Side-chain swaps in a minibinder designed against a Pseudidiomarina methyltransferase

The target was the methylated-DNA--protein-cysteine methyltransferase of Pseudidiomarina, possibly a single domain of it.

Target sequence: MHTVYQASMATPLGPLCITCNSQAITIIEFTDELTARNDDVPLLTQAKRELQDYFSGSRTVFEFPVQPQGTEFQQRVWQALRGIKHGQLASYGEIAKRIGSPKGMRAVGMANRNNPVAIVIPCHRVIGANGTLTGYAGGLDKKAWLLELEGSANRLRQSTS

Starting binder sequence: METRFERAARRYRRRGLSIPEQKREFLAELSEMIKRAFREGNEAATEELFREYREILRELLAQ

Every structure described here, and every gain, loss or lack of change in binding, was estimated by computation rather than measured.

The first variant carried Y53F in helix 3 of the binder, where the tyrosine lay against target W145. The swap was predicted to strengthen binding. F53 kept that contact and also met target A144 and E148, suggesting that a ring without a hydroxyl settled better against this target helix. The variant became the parent sequence.

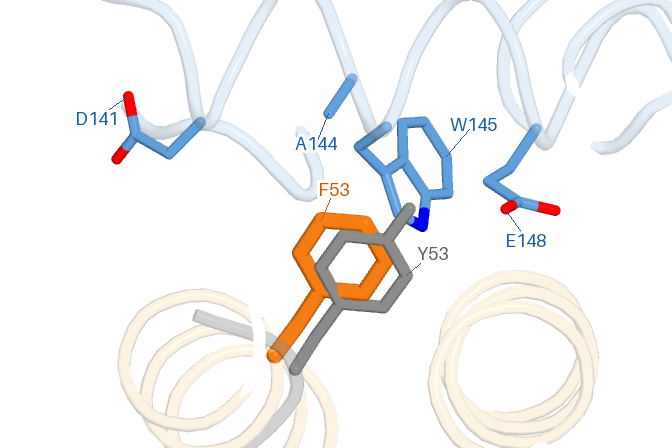
Y53F beside target A144, W145 and E148, with the old side chain in gray, the new one in orange and target residues in blue. Each close-up shows one of several predicted models, with close polar atoms joined by dashes; the discussion ignores those that don't recur across predictions.

One helical turn away, F50W replaced a binder phenylalanine that touched target L13, D141 and W145. This variant was predicted to bind more tightly. W50 retained those partners and reached target K142, although binder R54 lost its salt bridge to target D141. The broader ring probably covered enough extra surface to offset that loss, and W50 was carried forward.

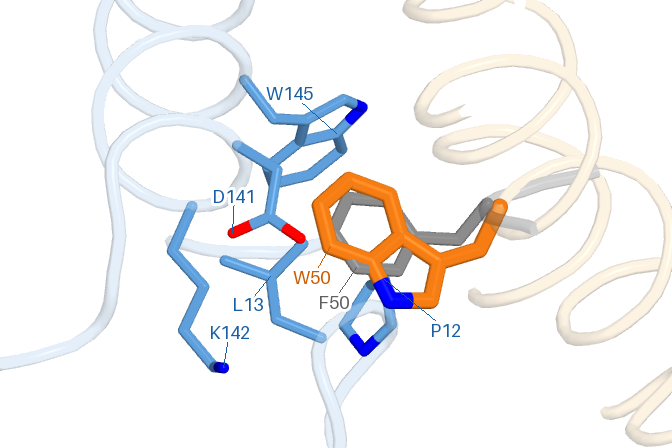
F50W among target L13, D141, K142 and W145.

In binder helix 2, S31K replaced a serine that hydrogen-bonded to target W145 and rested against E148. By the model, the variant was far less likely to bind. No reliable bound arrangement emerged, perhaps because a long, charged side chain could not fit where the serine had sat. The parent sequence was kept.

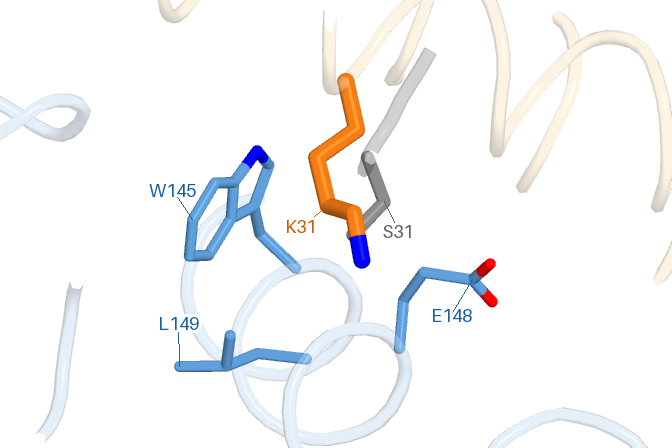
S31K near target W145, E148 and L149.

The next variant combined K35R with F53Y. Binder K35 had lain along target S56 and L149, and F53 against target A144, W145 and E148. Together the swaps were predicted to diminish binding sharply, and neither was kept. R35 touched only S56, while Y53 hydrogen-bonded to the backbone of W145 but left A144 and E148. Poorer packing at either site could have contributed.

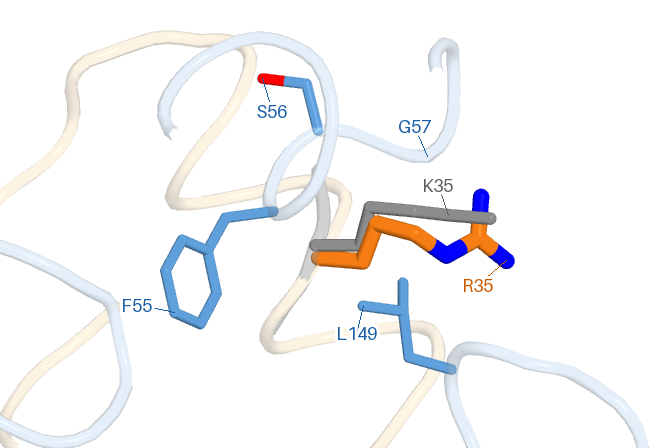
K35R beside target S56 and L149.

A28L and F38Q were then made together in helix 2. Binder A28 only grazed target E148, whereas F38 nestled among target T11, P12, Q52 and F55. The pair was predicted to be very harmful and was discarded. The model could not place this binder with confidence. Loss of the well-surrounded aromatic ring was a plausible cause, although the leucine's part could not be separated.

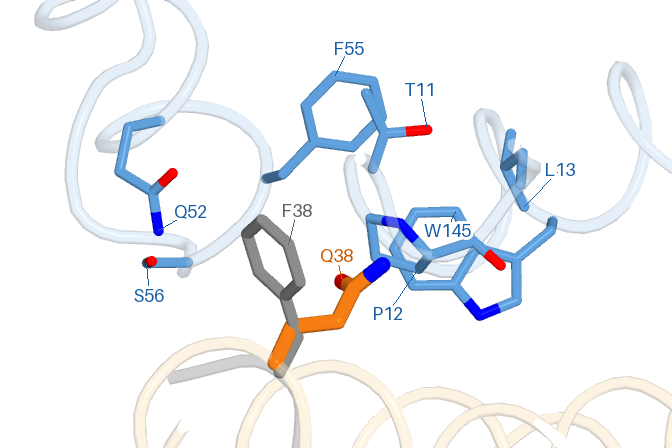
F38Q near target T11, P12, Q52 and F55, with the variant superimposed on the earlier design's pose.

Another variant paired R24F with F53Y. Binder R24 had made only glancing contact with target E148 and T160, while F53 sat on target A144, W145 and E148. The combination was predicted to weaken binding and was not retained. F24 packed against target L156, R157 and T160, and binder E25 gained a salt bridge to R157, but Y53 touched only W145. The additions near the target's C-terminus apparently did not make up for what was lost.

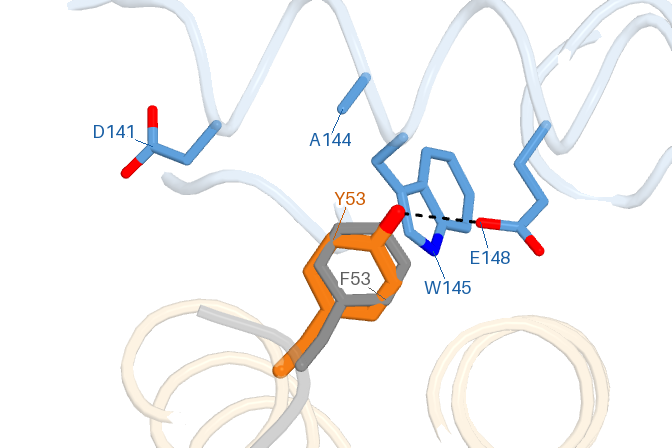
F53Y, from the variant also carrying R24F, near target A144, W145 and E148.

F53Y was also made alone, restoring the hydroxyl to the binder ring that contacted target A144, W145 and E148. The variant was predicted to bind more weakly, so F53 stayed. Y53 again touched only W145, consistent with the hydroxyl hindering a close fit. This swap could therefore have explained the decline seen with R24F, while the steeper decline with K35R suggested an added cost from that arginine.

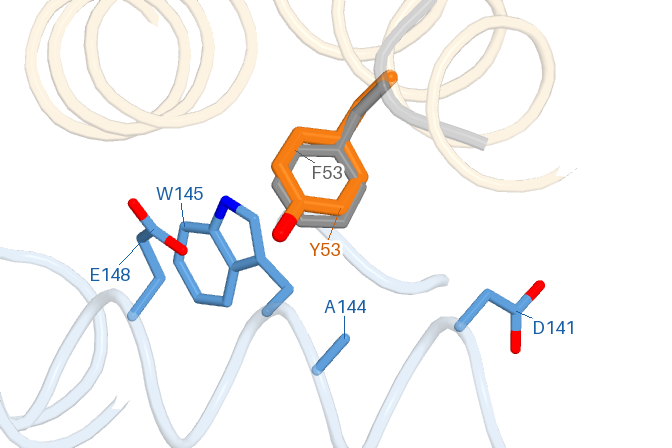
The single swap F53Y near target A144, W145 and E148.

T46Y, in binder helix 3, enlarged a threonine that rested on target P12. It was predicted to be harmless, with no clear benefit, and was not adopted. Y46 still packed on P12, and both it and binder W50 hydrogen-bonded to that residue's backbone. Elsewhere, binder I34 left P12, binder F38 exchanged target Q52 for A10, and binder S31 packed on target W145 without its hydrogen bond. The gains and losses seemed to cancel.

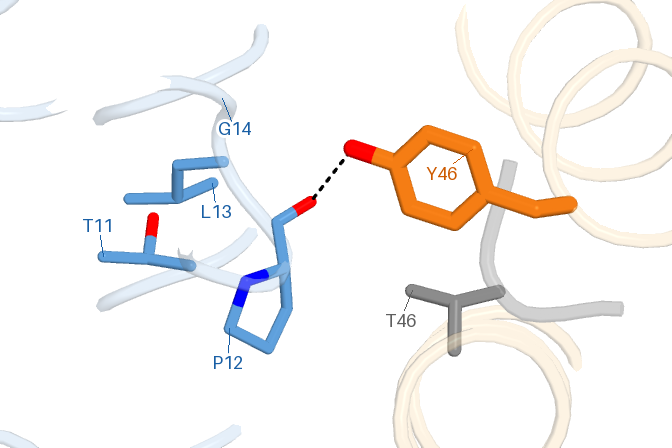
T46Y beside target T11, P12, L13 and G14.

L27R and R39N were introduced together in helix 2. Binder L27 scarcely reached target E148, and R39 hydrogen-bonded to the backbone of target S56. The model rated this variant much less likely to bind, and it was dropped. R27 found no stable partner, and N39 only brushed S56. Binder F38 gained target A10, but binder T46 and F53 lost target P12 and E148, respectively. Asparagine may have been too short to keep the backbone bond, though neither swap was isolated.

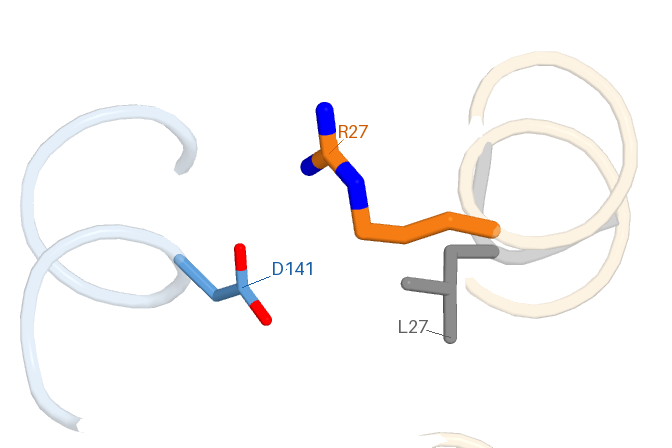
L27R and target D141, with the old binder superimposed on the new pose.

S31G removed the binder side chain that hydrogen-bonded to target W145 and touched E148. A marked weakening of binding was predicted, and serine was retained. G31 made only marginal contact with W145. Glycine probably left a gap at the interface, and its flexibility may also have destabilized the helix.

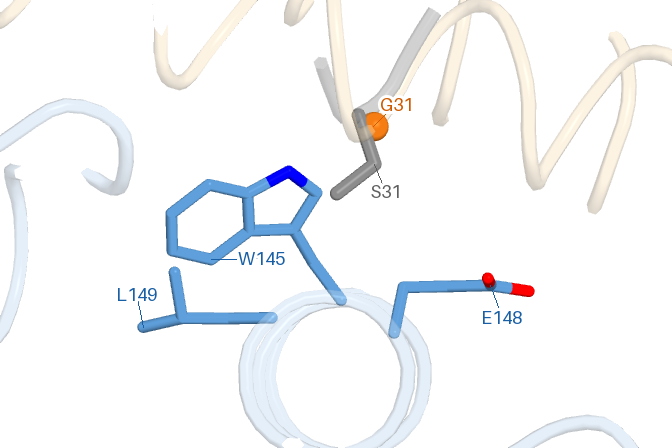
S31G near target W145, E148 and L149.

R24H was next combined with F53Y, changing the binder arginine that skimmed target E148 and T160 and the ring that lay on target A144, W145 and E148. These swaps were predicted to diminish binding and were set aside. H24 made no lasting target contact. Y53 packed on A144 and W145 and hydrogen-bonded to the A144 backbone, but again missed E148. The outcome resembled that of F53Y alone, so the histidine may have mattered little.

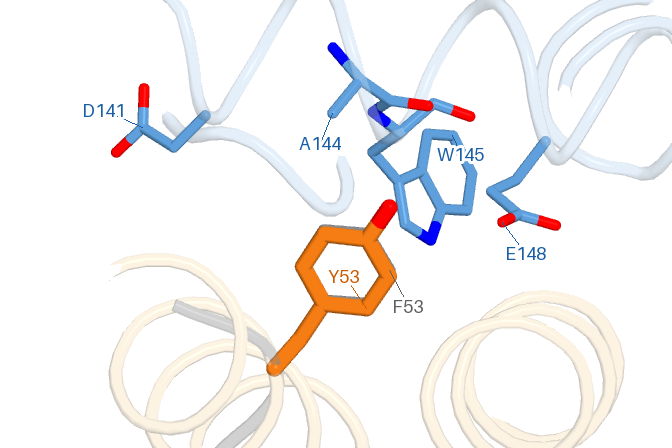
F53Y, from the variant also carrying R24H, near target A144, W145 and E148.

L57K placed a charge in binder helix 3, where leucine had packed against target D141 and A144. The variant was predicted to bind far more weakly and was not kept. K57 formed a salt bridge with D141, but the binder shifted. Its E43 and T46 picked up contacts around target A10 and T11, while its S31 and I34 lost target W145, and S31 also lost E148. The ion pair appeared to be a poor substitute for nonpolar packing.

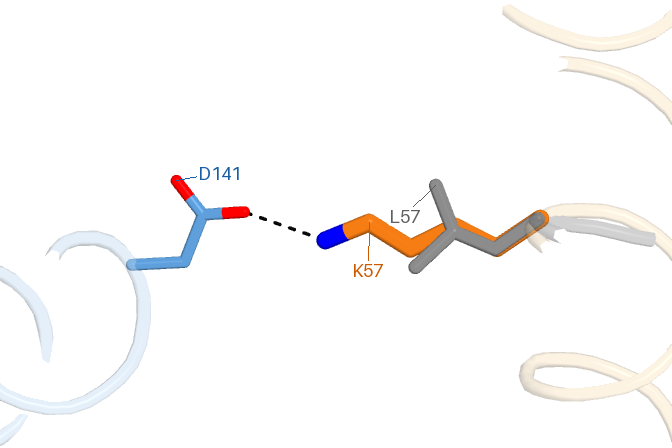
L57K and target D141, with the old binder superimposed on the new pose.

F38H changed the binder ring held among target T11, P12, Q52 and F55. This swap was predicted to be severely harmful, and F38 remained. No dependable complex was obtained. As with the earlier glutamine, a more polar side chain seemed ill suited to a site lined by proline and phenylalanine, even when it was aromatic.

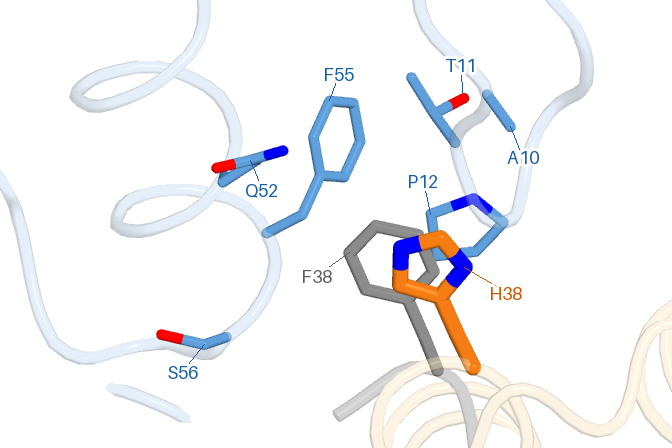
F38H among target T11, P12, Q52 and F55.

I34R replaced a helix 2 isoleucine of the binder that bridged target P12 and W145. By the model, binding became much less likely, and the parent sequence stood. The binder had no well-defined position on the target, probably because a long, charged side chain could not be housed between those nonpolar rings.

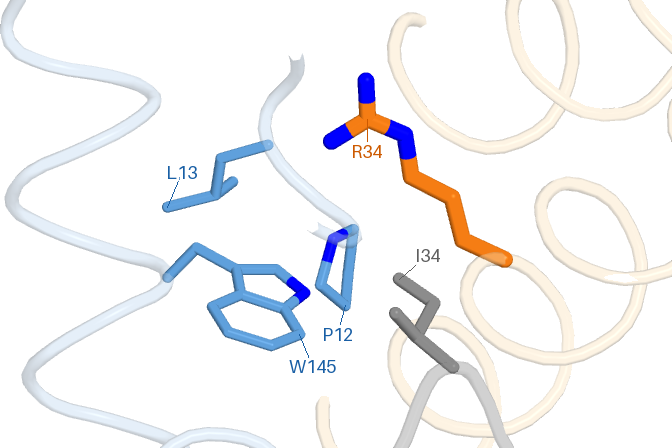
I34R near target P12, L13 and W145.

S31M put a longer, nonpolar residue in place of the binder serine that hydrogen-bonded to target W145 and contacted E148. It was predicted to weaken binding greatly and was rejected. M31 packed on target W145, E148 and L149, but binder F53 lost target A144. Despite its wider reach, the methionine may have wedged the helices apart.

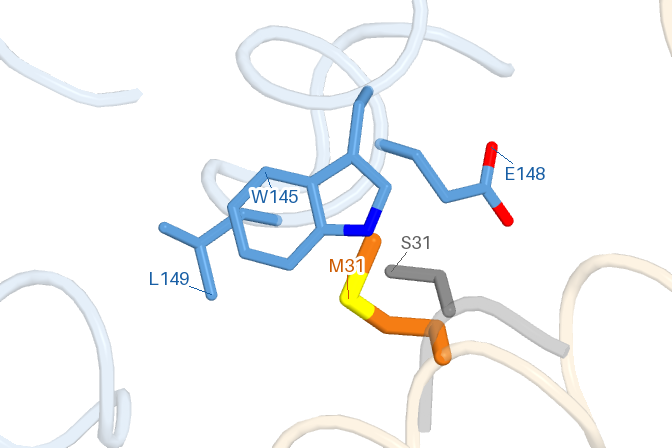
S31M beside target W145, E148 and L149.

A further variant joined I34T with L57F. Binder I34 had touched target P12 and W145, and L57 had touched target D141 and A144. The pair was predicted to boost binding, and this variant became the parent sequence. F57 kept the leucine's partners and extended to target L133 and L140, whereas T34 touched only W145. Binder S31 now packed on W145 without hydrogen-bonding to it. The added hydrophobic contact of F57 was a likely source of the gain, but neither swap was tested alone.

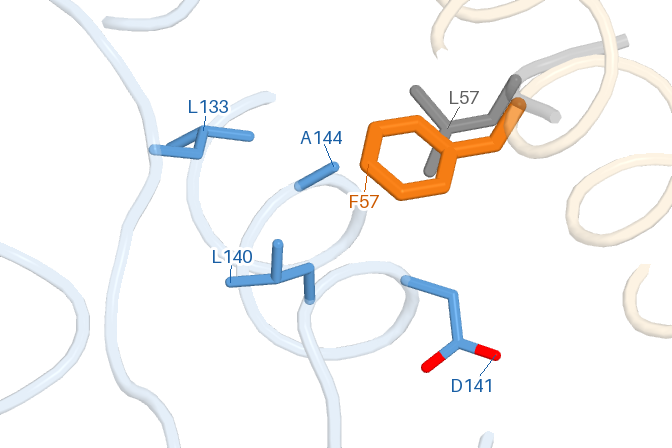
L57F among target L133, L140, D141 and A144.

W50Y altered the binder ring that contacted target L13, D141, K142 and W145. Predicted binding was essentially unchanged, and tryptophan was kept. Y50 packed on L13 and W145 and hydrogen-bonded to the K142 backbone, while binder R58 gained a salt bridge to D141. These polar contacts may have compensated for the smaller ring.

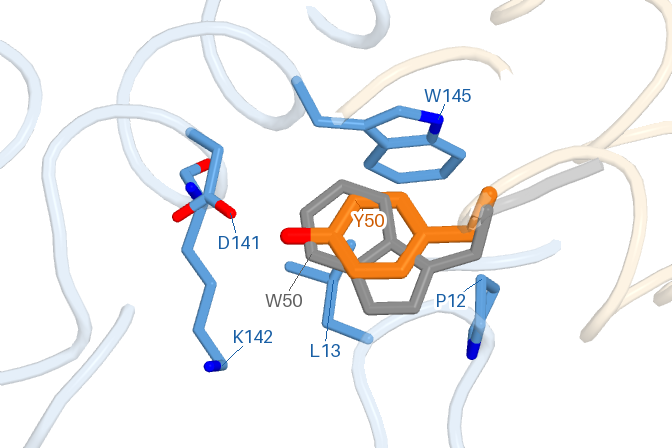
W50Y among target L13, D141, K142 and W145.

S31D introduced a carboxylate where the binder serine packed against target W145 and E148. The variant was far less likely to bind, according to the model, and was not pursued. It could not be positioned reliably on the target. Repulsion from E148 may have compounded the tight fit suggested by the lysine and methionine variants.

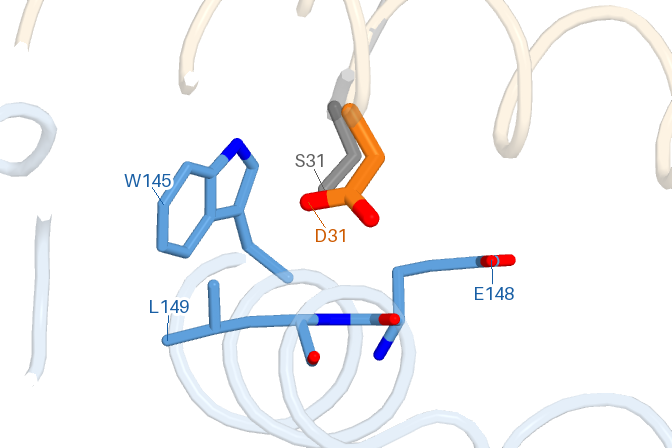
S31D near target W145, E148 and L149, with the variant superimposed on the earlier design's pose.

L27F enlarged a binder leucine that only just reached target E148. The swap was predicted to diminish binding substantially, so leucine stayed. F27 made the same faint contact, and the interface therefore offered no explanation. An effect on the binder's own helix packing was possible.

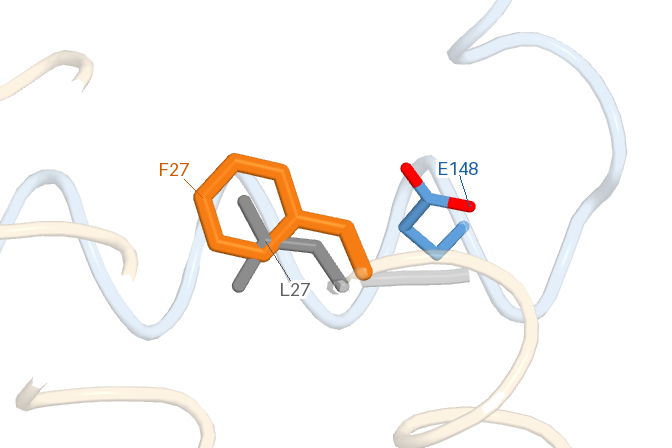
L27F near target E148.

The best design overall carried I34T, F50W, Y53F and L57F. It had a confidently modelled interface and was predicted to bind far more tightly than the starting binder.

Final binder sequence: METRFERAARRYRRRGLSIPEQKREFLAELSEMTKRAFREGNEAATEELWREFREIFRELLAQ

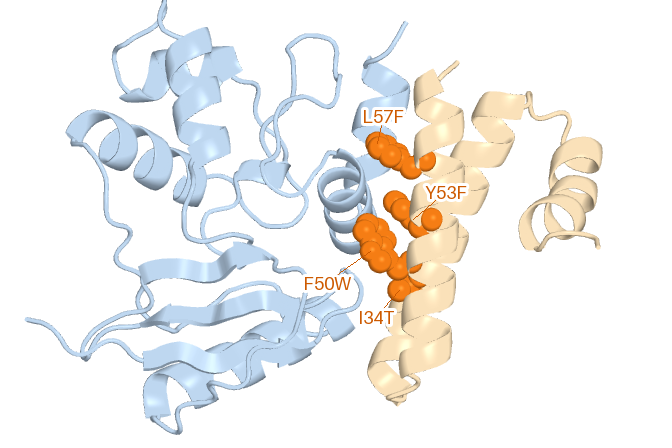
The final complex, with the target in pale blue, the binder in pale orange and the side chains changed by I34T, F50W, Y53F and L57F as orange spheres.

Taken together, the predictions favored a binder with aromatic side chains along helix 3, packed around target W145 and its neighbors. Binder position 50 did well with tryptophan or tyrosine against target L13, K142 and W145. Position 53 preferred phenylalanine to tyrosine against target A144, W145 and E148. Position 57 suited a nonpolar residue, with phenylalanine reaching target L133 and L140 in the best design. Position 46, on target P12, accepted threonine or tyrosine.

In binder helix 2, the predictions favored F38 against target T11, P12, Q52 and F55, and serine at position 31, apparently more for its size than for its hydrogen bond. Position 34, beside target W145, accommodated isoleucine or, together with F57, threonine. Binder K35 and R39 near target S56 were best left in place, although they were changed only in pairs of swaps, and L27 was worth keeping despite its slight contact. The model disfavored the charged residues tried at binder positions 31, 34 and 57, glycine or added bulk at 31, and polar replacements at 38. A new salt bridge or hydrogen bond was not enough to improve predicted binding when close packing was lost.